Q: What is the target, and where does the antibody sit on it?

A: It is a DUF1844 domain-containing protein from a Candidatus Bathyarchaeota archaeon. The site spans helical surfaces and neighboring loops, mixing nonpolar and acidic side chains. All structures and outcomes here are computed, with no affinity measurements behind them.

Q: The target sequence is: MSDPSGQPVELLQLDIEEILQFFISVTSTKSVLYLGANLTADQEPNKDLEKARISIDTTRMLVETLKPLISKEEAKQLNEVVSNLQLAYVKEAD

The starting antibody Fv, numbered sequentially along each chain, is: VH: QVQLQQWGAGLLKPSETLSLTCGVYGESLRGSRWSWVRQPPGKRLEWIGEIYHNGRTNYHPSLKSRVTISLDMSKNQFSLNLTSVTAADTAVYFCARLIVRNFFTLDPWGQGTLVTVSS VL: DIQMTQSPSFVSASVGDRVTITCRASQGINIFLAWYQQKPGKAPKLVIYAVAILHSGVPSRFSGSGSGTEFTLTISSLQPEDFATYYCQHYSNYPSFGQGTKLEIK

Heavy-chain Phe104, in CDR-H3, rests against target Val9, Leu14 and Phe22. Does the Phe104→Leu mutant bind more tightly than the starting design?

A: No, predicted binding is weaker, and the model cannot place the antibody reliably. Leucine is still nonpolar, but probably covers this patch less well than a broad, flat ring.

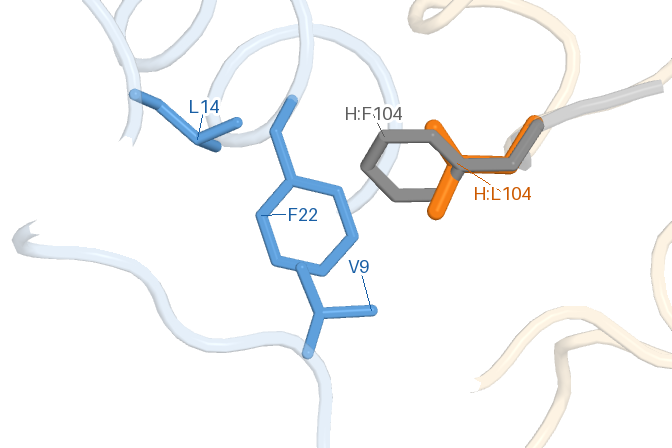
Heavy-chain Phe104→Leu laid onto the earlier pose by target Val9, Leu14 and Phe22, with the old side chain gray, the new one orange and target residues blue. Here and below, any dashes link polar atoms that lie close in one sampled model; the text counts only contacts that most of the models share.

Q: Heavy-chain Arg30, in CDR-H1, hydrogen-bonds to the backbone of target Leu69. Heavy-chain Arg101, in CDR-H3, touches target Gln21, bonds to the Ser25 backbone and forms a salt bridge with Glu74. If I introduce Arg30→Pro/Arg101→Trp, does binding go down?

A: Yes, it is predicted to drop, with no dependable pose. Removing two positive charges beside an acidic surface may be costly, but the replacements cannot be judged separately.

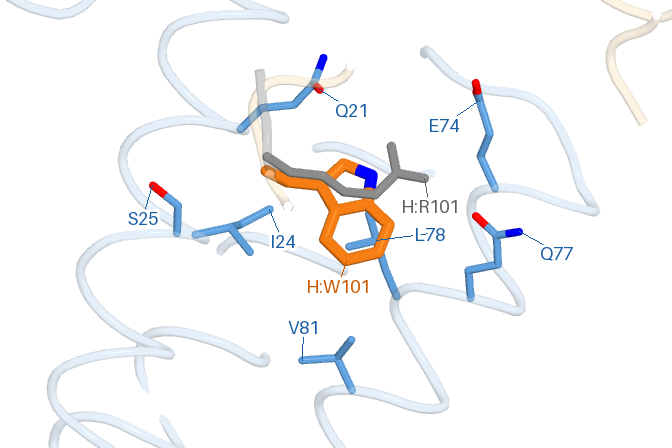
Heavy-chain Arg101→Trp with target Gln21, Ser25, Glu74, Gln77 and Leu78.

Q: Heavy-chain Glu27, in CDR-H1, lies against target Glu73, acid beside acid. Which way does heavy-chain Glu27→Gln/Arg30→Pro shift affinity?

A: Upward, in the prediction, so this mutant becomes the template, the best design so far and the base for further replacements. Gln27 rests on target Glu74, Pro30 only grazes the surface, and heavy-chain Arg101 reaches target Leu78. Relief of charge repulsion is a plausible cause, though proline may contribute.

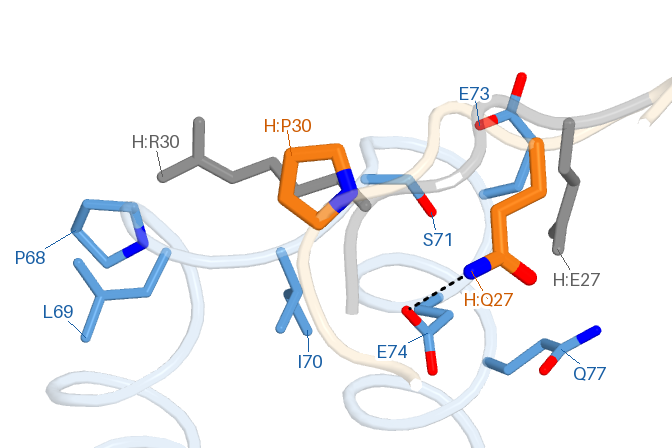
Heavy-chain Glu27→Gln/Arg30→Pro with target Leu69, Ser71, Glu73 and Glu74.

Q: Heavy-chain Asn102 brushes target Ser25, and light-chain Phe32, in CDR-L1, lies on target Val9 and Phe22. Would Asn102→Asp/Phe32→Tyr make a stronger or weaker binder?

A: Weaker, as modelled. Both keep their contacts, while heavy-chain Arg101 trades its hydrogen bond to target Gln21 for one to Gln77, and heavy-chain Ser32 gains one to Glu74. The contacts give no clear explanation, though extra negative charge may suit this target poorly.

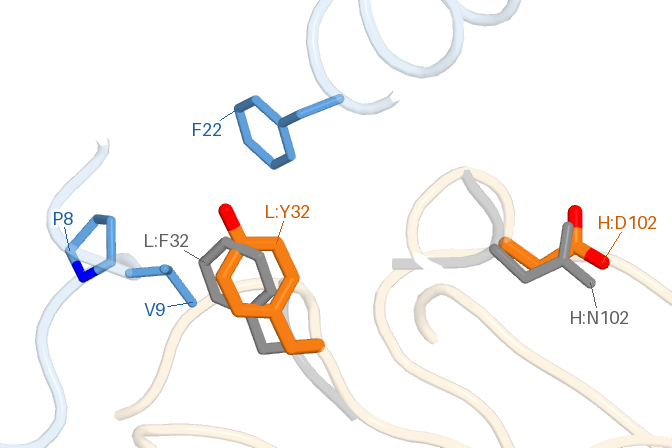
Light-chain Phe32→Tyr and heavy-chain Asn102→Asp with target Pro8, Val9 and Phe22.

Q: Heavy-chain Gln27 touches target Glu74, and heavy-chain Phe104 covers the patch around Val9. Is Gln27→Lys/Phe104→Ile an upgrade over the template?

A: No, it is a large predicted downgrade, and the pose becomes uncertain. Losing the ring is the likely problem, given the leucine result, but lysine may share the blame.

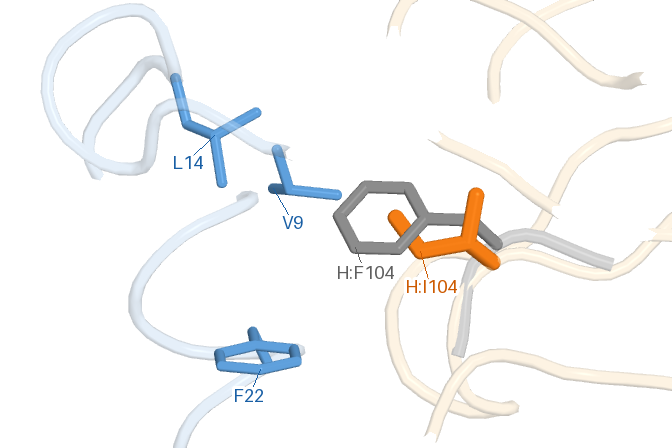
Heavy-chain Phe104→Ile laid onto the earlier pose by target Val9, Leu14 and Phe22.

Q: Heavy-chain Tyr52, in CDR-H2, leans on target Glu18, and light-chain Tyr91, in CDR-L3, on target Val9. Any binding penalty from Tyr52→Lys/Tyr91→His?

A: None is predicted, and no bonus either, so the template stays. Lys52 forms salt bridges with target Asp15 and Glu18, but His91 makes no lasting contact and heavy-chain Arg101 loses its bond to Gln21. Gains and losses may cancel.

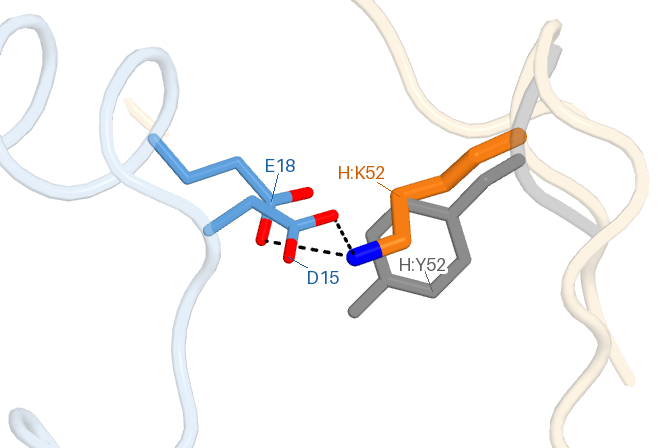
Heavy-chain Tyr52→Lys with target Asp15 and Glu18.

Q: Heavy-chain Val100, in CDR-H3, nestles against target Glu18, Gln21 and Phe22. Does the Val100→Asp mutant bind more tightly than the template?

A: No, computed binding is far weaker, with no trustworthy pose. Aspartate probably sacrifices nonpolar packing while putting a negative charge next to Glu18.

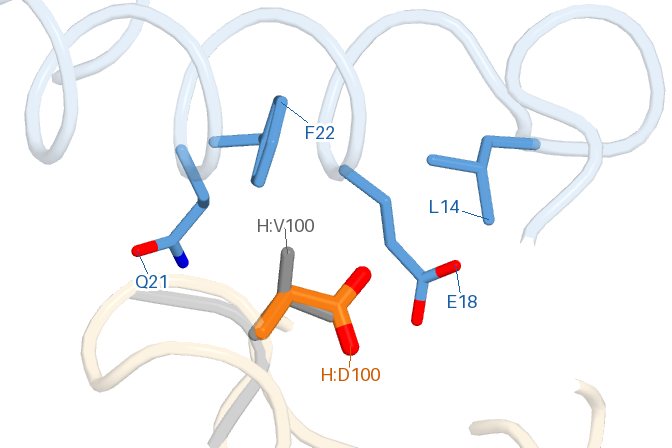
Heavy-chain Val100→Asp laid onto the earlier pose by target Leu14, Glu18, Gln21 and Phe22.

Q: Heavy-chain Phe103 lies across target Phe22, Ser25 and Val26, while light-chain Asn93 skims target Gln7 and Pro8. If I introduce Phe103→Tyr/Asn93→Ile, does binding go down?

A: No, it is predicted to go up, making this the new template. Tyr103 stays on Phe22 and Ser25 and hydrogen-bonds to target Thr29. Ile93 meets target Ser5, and heavy-chain Arg56 bonds to the target's Gln13 backbone. Tyrosine plausibly helps by adding a polar anchor while keeping the ring, but either replacement could be responsible.

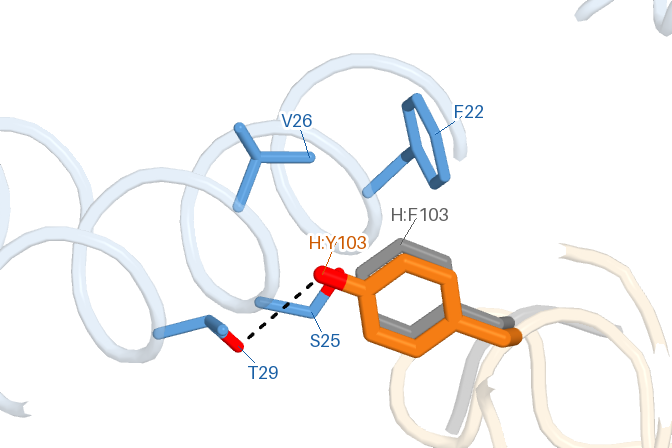
Heavy-chain Phe103→Tyr with target Phe22, Ser25, Val26 and Thr29.

Q: Light-chain Tyr91 touches target Val9, and light-chain Ile93 touches target Ser5. Which way does Tyr91→Phe/Ile93→His shift affinity?

A: Neither way; predicted affinity is about the same, and the template stands. Phe91 keeps the Val9 contact, while His93 finds no steady partner. This suggests that neither the tyrosine hydroxyl nor the Ser5 contact is essential.

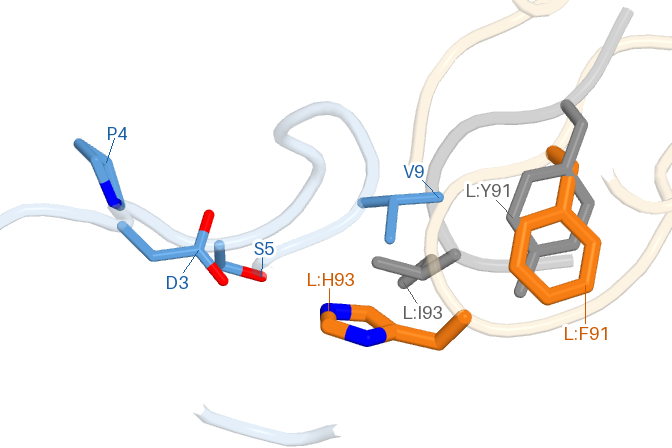
Light-chain Tyr91→Phe/Ile93→His with target Asp3, Pro4, Ser5 and Val9.

Q: Heavy-chain Ser32, in CDR-H1, just reaches target Glu74, and heavy-chain Phe104 sits on target Val9, Leu14 and Phe22. Would Ser32→Lys/Phe104→Met make a stronger or weaker binder?

A: Much weaker by prediction, and no convincing pose emerges. Flexible methionine may be a poor substitute for the ring, or lysine may be too long for serine's place.

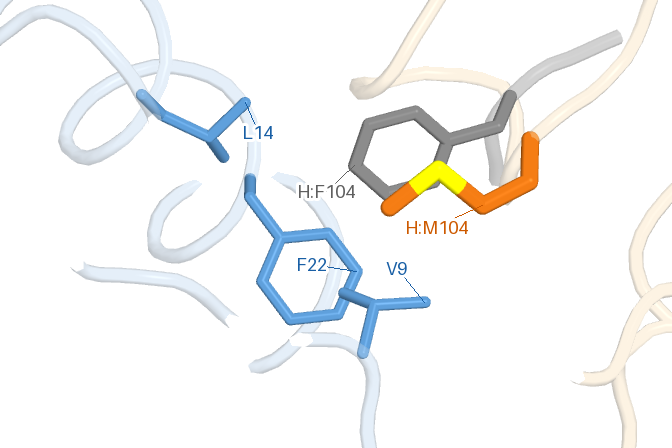
Heavy-chain Phe104→Met with target Val9, Leu14 and Phe22.

Q: Heavy-chain Pro30 grazes target Glu74, and heavy-chain Tyr103 bonds to target Thr29. Is restoring the originals, Pro30→Arg/Tyr103→Phe, an upgrade?

A: No, it is a predicted downgrade. Arg30 bonds to the backbone of target Pro68 and Leu69, but Phe103 cannot bond to Thr29, and heavy-chain Arg101 loses its bond to Gln21. Proline, tyrosine or both appear to be worth keeping.

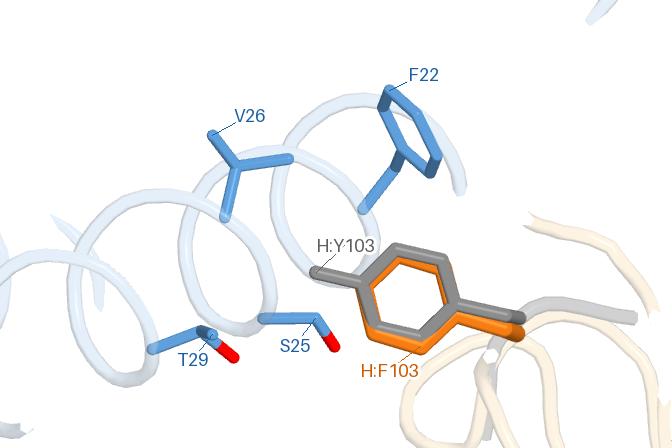
Heavy-chain Tyr103→Phe with target Phe22, Ser25, Val26 and Thr29.

Q: Heavy-chain Arg101 now bonds to target Gln21 and rests against it and Leu78. Any binding penalty from Arg101→Trp alone?

A: None; it is a predicted bonus, and the mutant becomes the template. Trp101 spreads over target Gln21, Gln77 and Leu78. Heavy-chain Pro30 gains a backbone hydrogen bond with target Ser71, and heavy-chain Ser32 bonds to Glu74, though a few contacts elsewhere are lost.

The large ring probably suits this helical surface. Its earlier poor showing came with Glu27 still present and Arg101 forming a salt bridge, so its value seems to depend on context.

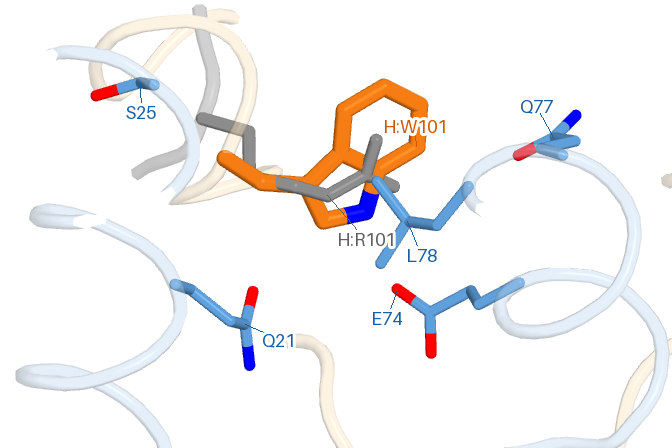
Heavy-chain Arg101→Trp with target Gln21, Ser25, Glu74, Gln77 and Leu78.

Q: Heavy-chain Ser32 now hydrogen-bonds to target Glu74. Does the Ser32→Lys mutant bind more tightly than the template?

A: No, predicted binding is far weaker. Lysine does form a salt bridge with Glu74, but the pose shifts, heavy-chain Pro30 loses its bond with target Ser71, and heavy-chain Trp101 leaves Gln77. The long side chain probably does not fit, which could also account for the earlier result with methionine at 104.

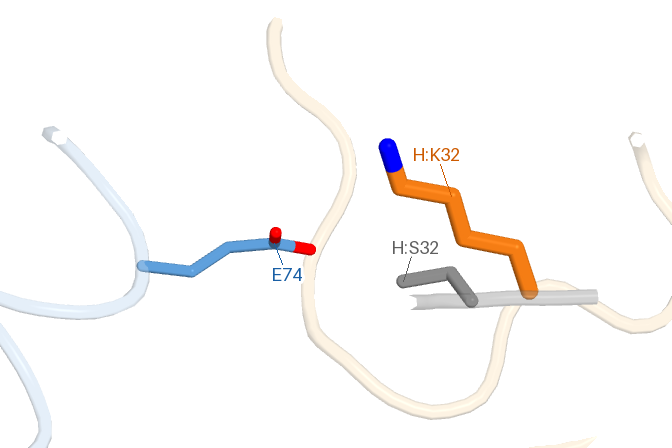
Heavy-chain Ser32→Lys with target Glu74.

Q: Heavy-chain Asn102 has no steady contact, and light-chain Phe32 touches target Val9 and Phe22. If I introduce Asn102→Leu/Phe32→Leu, does binding go down?

A: No, it is expected to go up, giving a new template. Leu102 also makes no steady contact, and Leu32 keeps only Val9, so the contacts do not explain the gain.

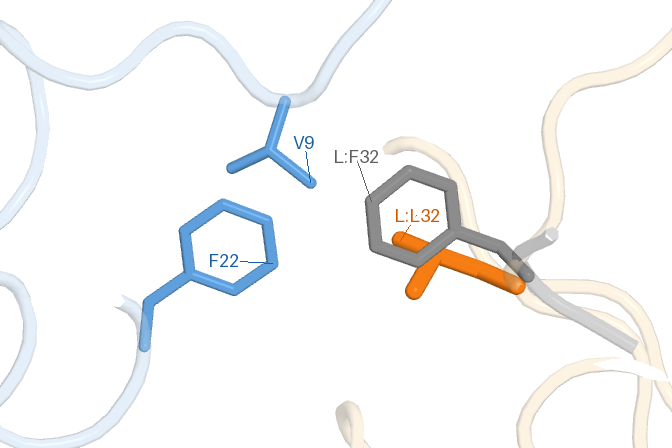
Light-chain Phe32→Leu with target Val9 and Phe22.

Q: Heavy-chain Ser28 lightly touches target Ser71 and Glu73, and heavy-chain Val100 sits against target Glu18, Gln21 and Phe22. Which way does Ser28→Ile/Val100→Ala shift affinity?

A: Sharply downward in the prediction, with no reliable pose. Alanine may leave a gap where valine packs, although isoleucine could also be at fault.

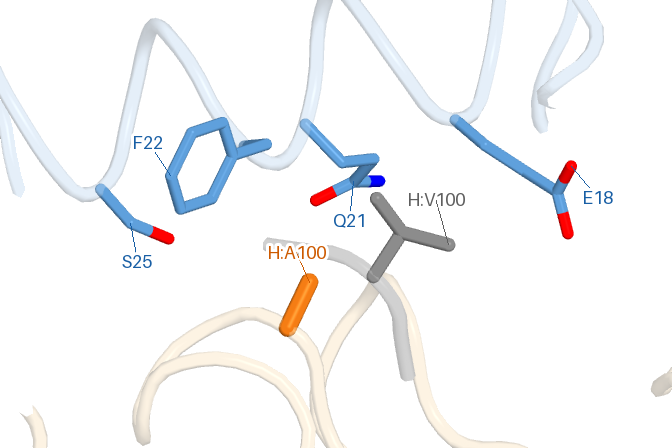
Heavy-chain Val100→Ala with target Glu18, Gln21, Phe22 and Ser25.

Q: Which design is best overall?

A: The one carrying heavy-chain Glu27→Gln/Arg30→Pro/Arg101→Trp/Asn102→Leu/Phe103→Tyr and light-chain Phe32→Leu/Asn93→Ile. It is predicted to bind far better than the starting design, with a confidently modelled interface.

Its sequence is: VH: QVQLQQWGAGLLKPSETLSLTCGVYGQSLPGSRWSWVRQPPGKRLEWIGEIYHNGRTNYHPSLKSRVTISLDMSKNQFSLNLTSVTAADTAVYFCARLIVWLYFTLDPWGQGTLVTVSS VL: DIQMTQSPSFVSASVGDRVTITCRASQGINILLAWYQQKPGKAPKLVIYAVAILHSGVPSRFSGSGSGTEFTLTISSLQPEDFATYYCQHYSIYPSFGQGTKLEIK

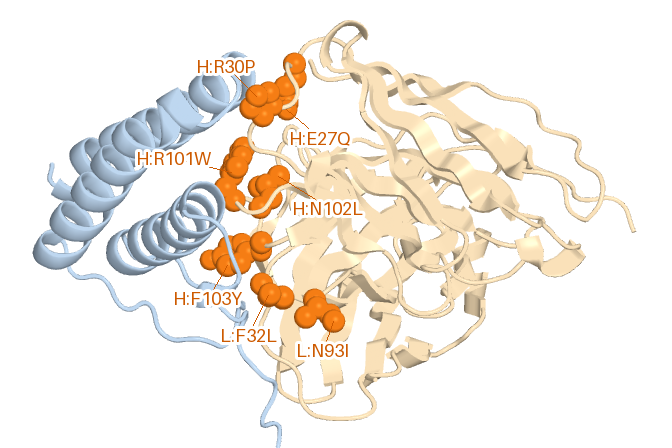
The final complex, with the target pale blue, the binder pale orange and side chains that differ from the start as orange spheres.

Q: What does this target want from a binder?

A: The predictions favor a nonpolar, ring-rich CDR-H3. Heavy-chain Val100 and Phe104 flank target Phe22, Trp101 covers Gln21, Gln77 and Leu78, and Tyr103 pairs packing with a hydrogen bond to Thr29.

In CDR-H1, they favor neutral heavy-chain Gln27, Pro30 and a small Ser32 near target Ser71, Glu73 and Glu74, while Arg33 retains its salt bridge to Glu18. Light-chain Leu32 supplies nonpolar contact with target Val9, and light-chain Ala52 and Ile53 with Leu39. Light-chain positions 91 and 93 seem more tolerant.

The predictions argue against placing acids beside the target's glutamates, removing the ring at heavy-chain 104, charging or perhaps shrinking heavy-chain Val100, and putting lysine at heavy-chain 32, where a salt bridge comes at the cost of the surrounding fit.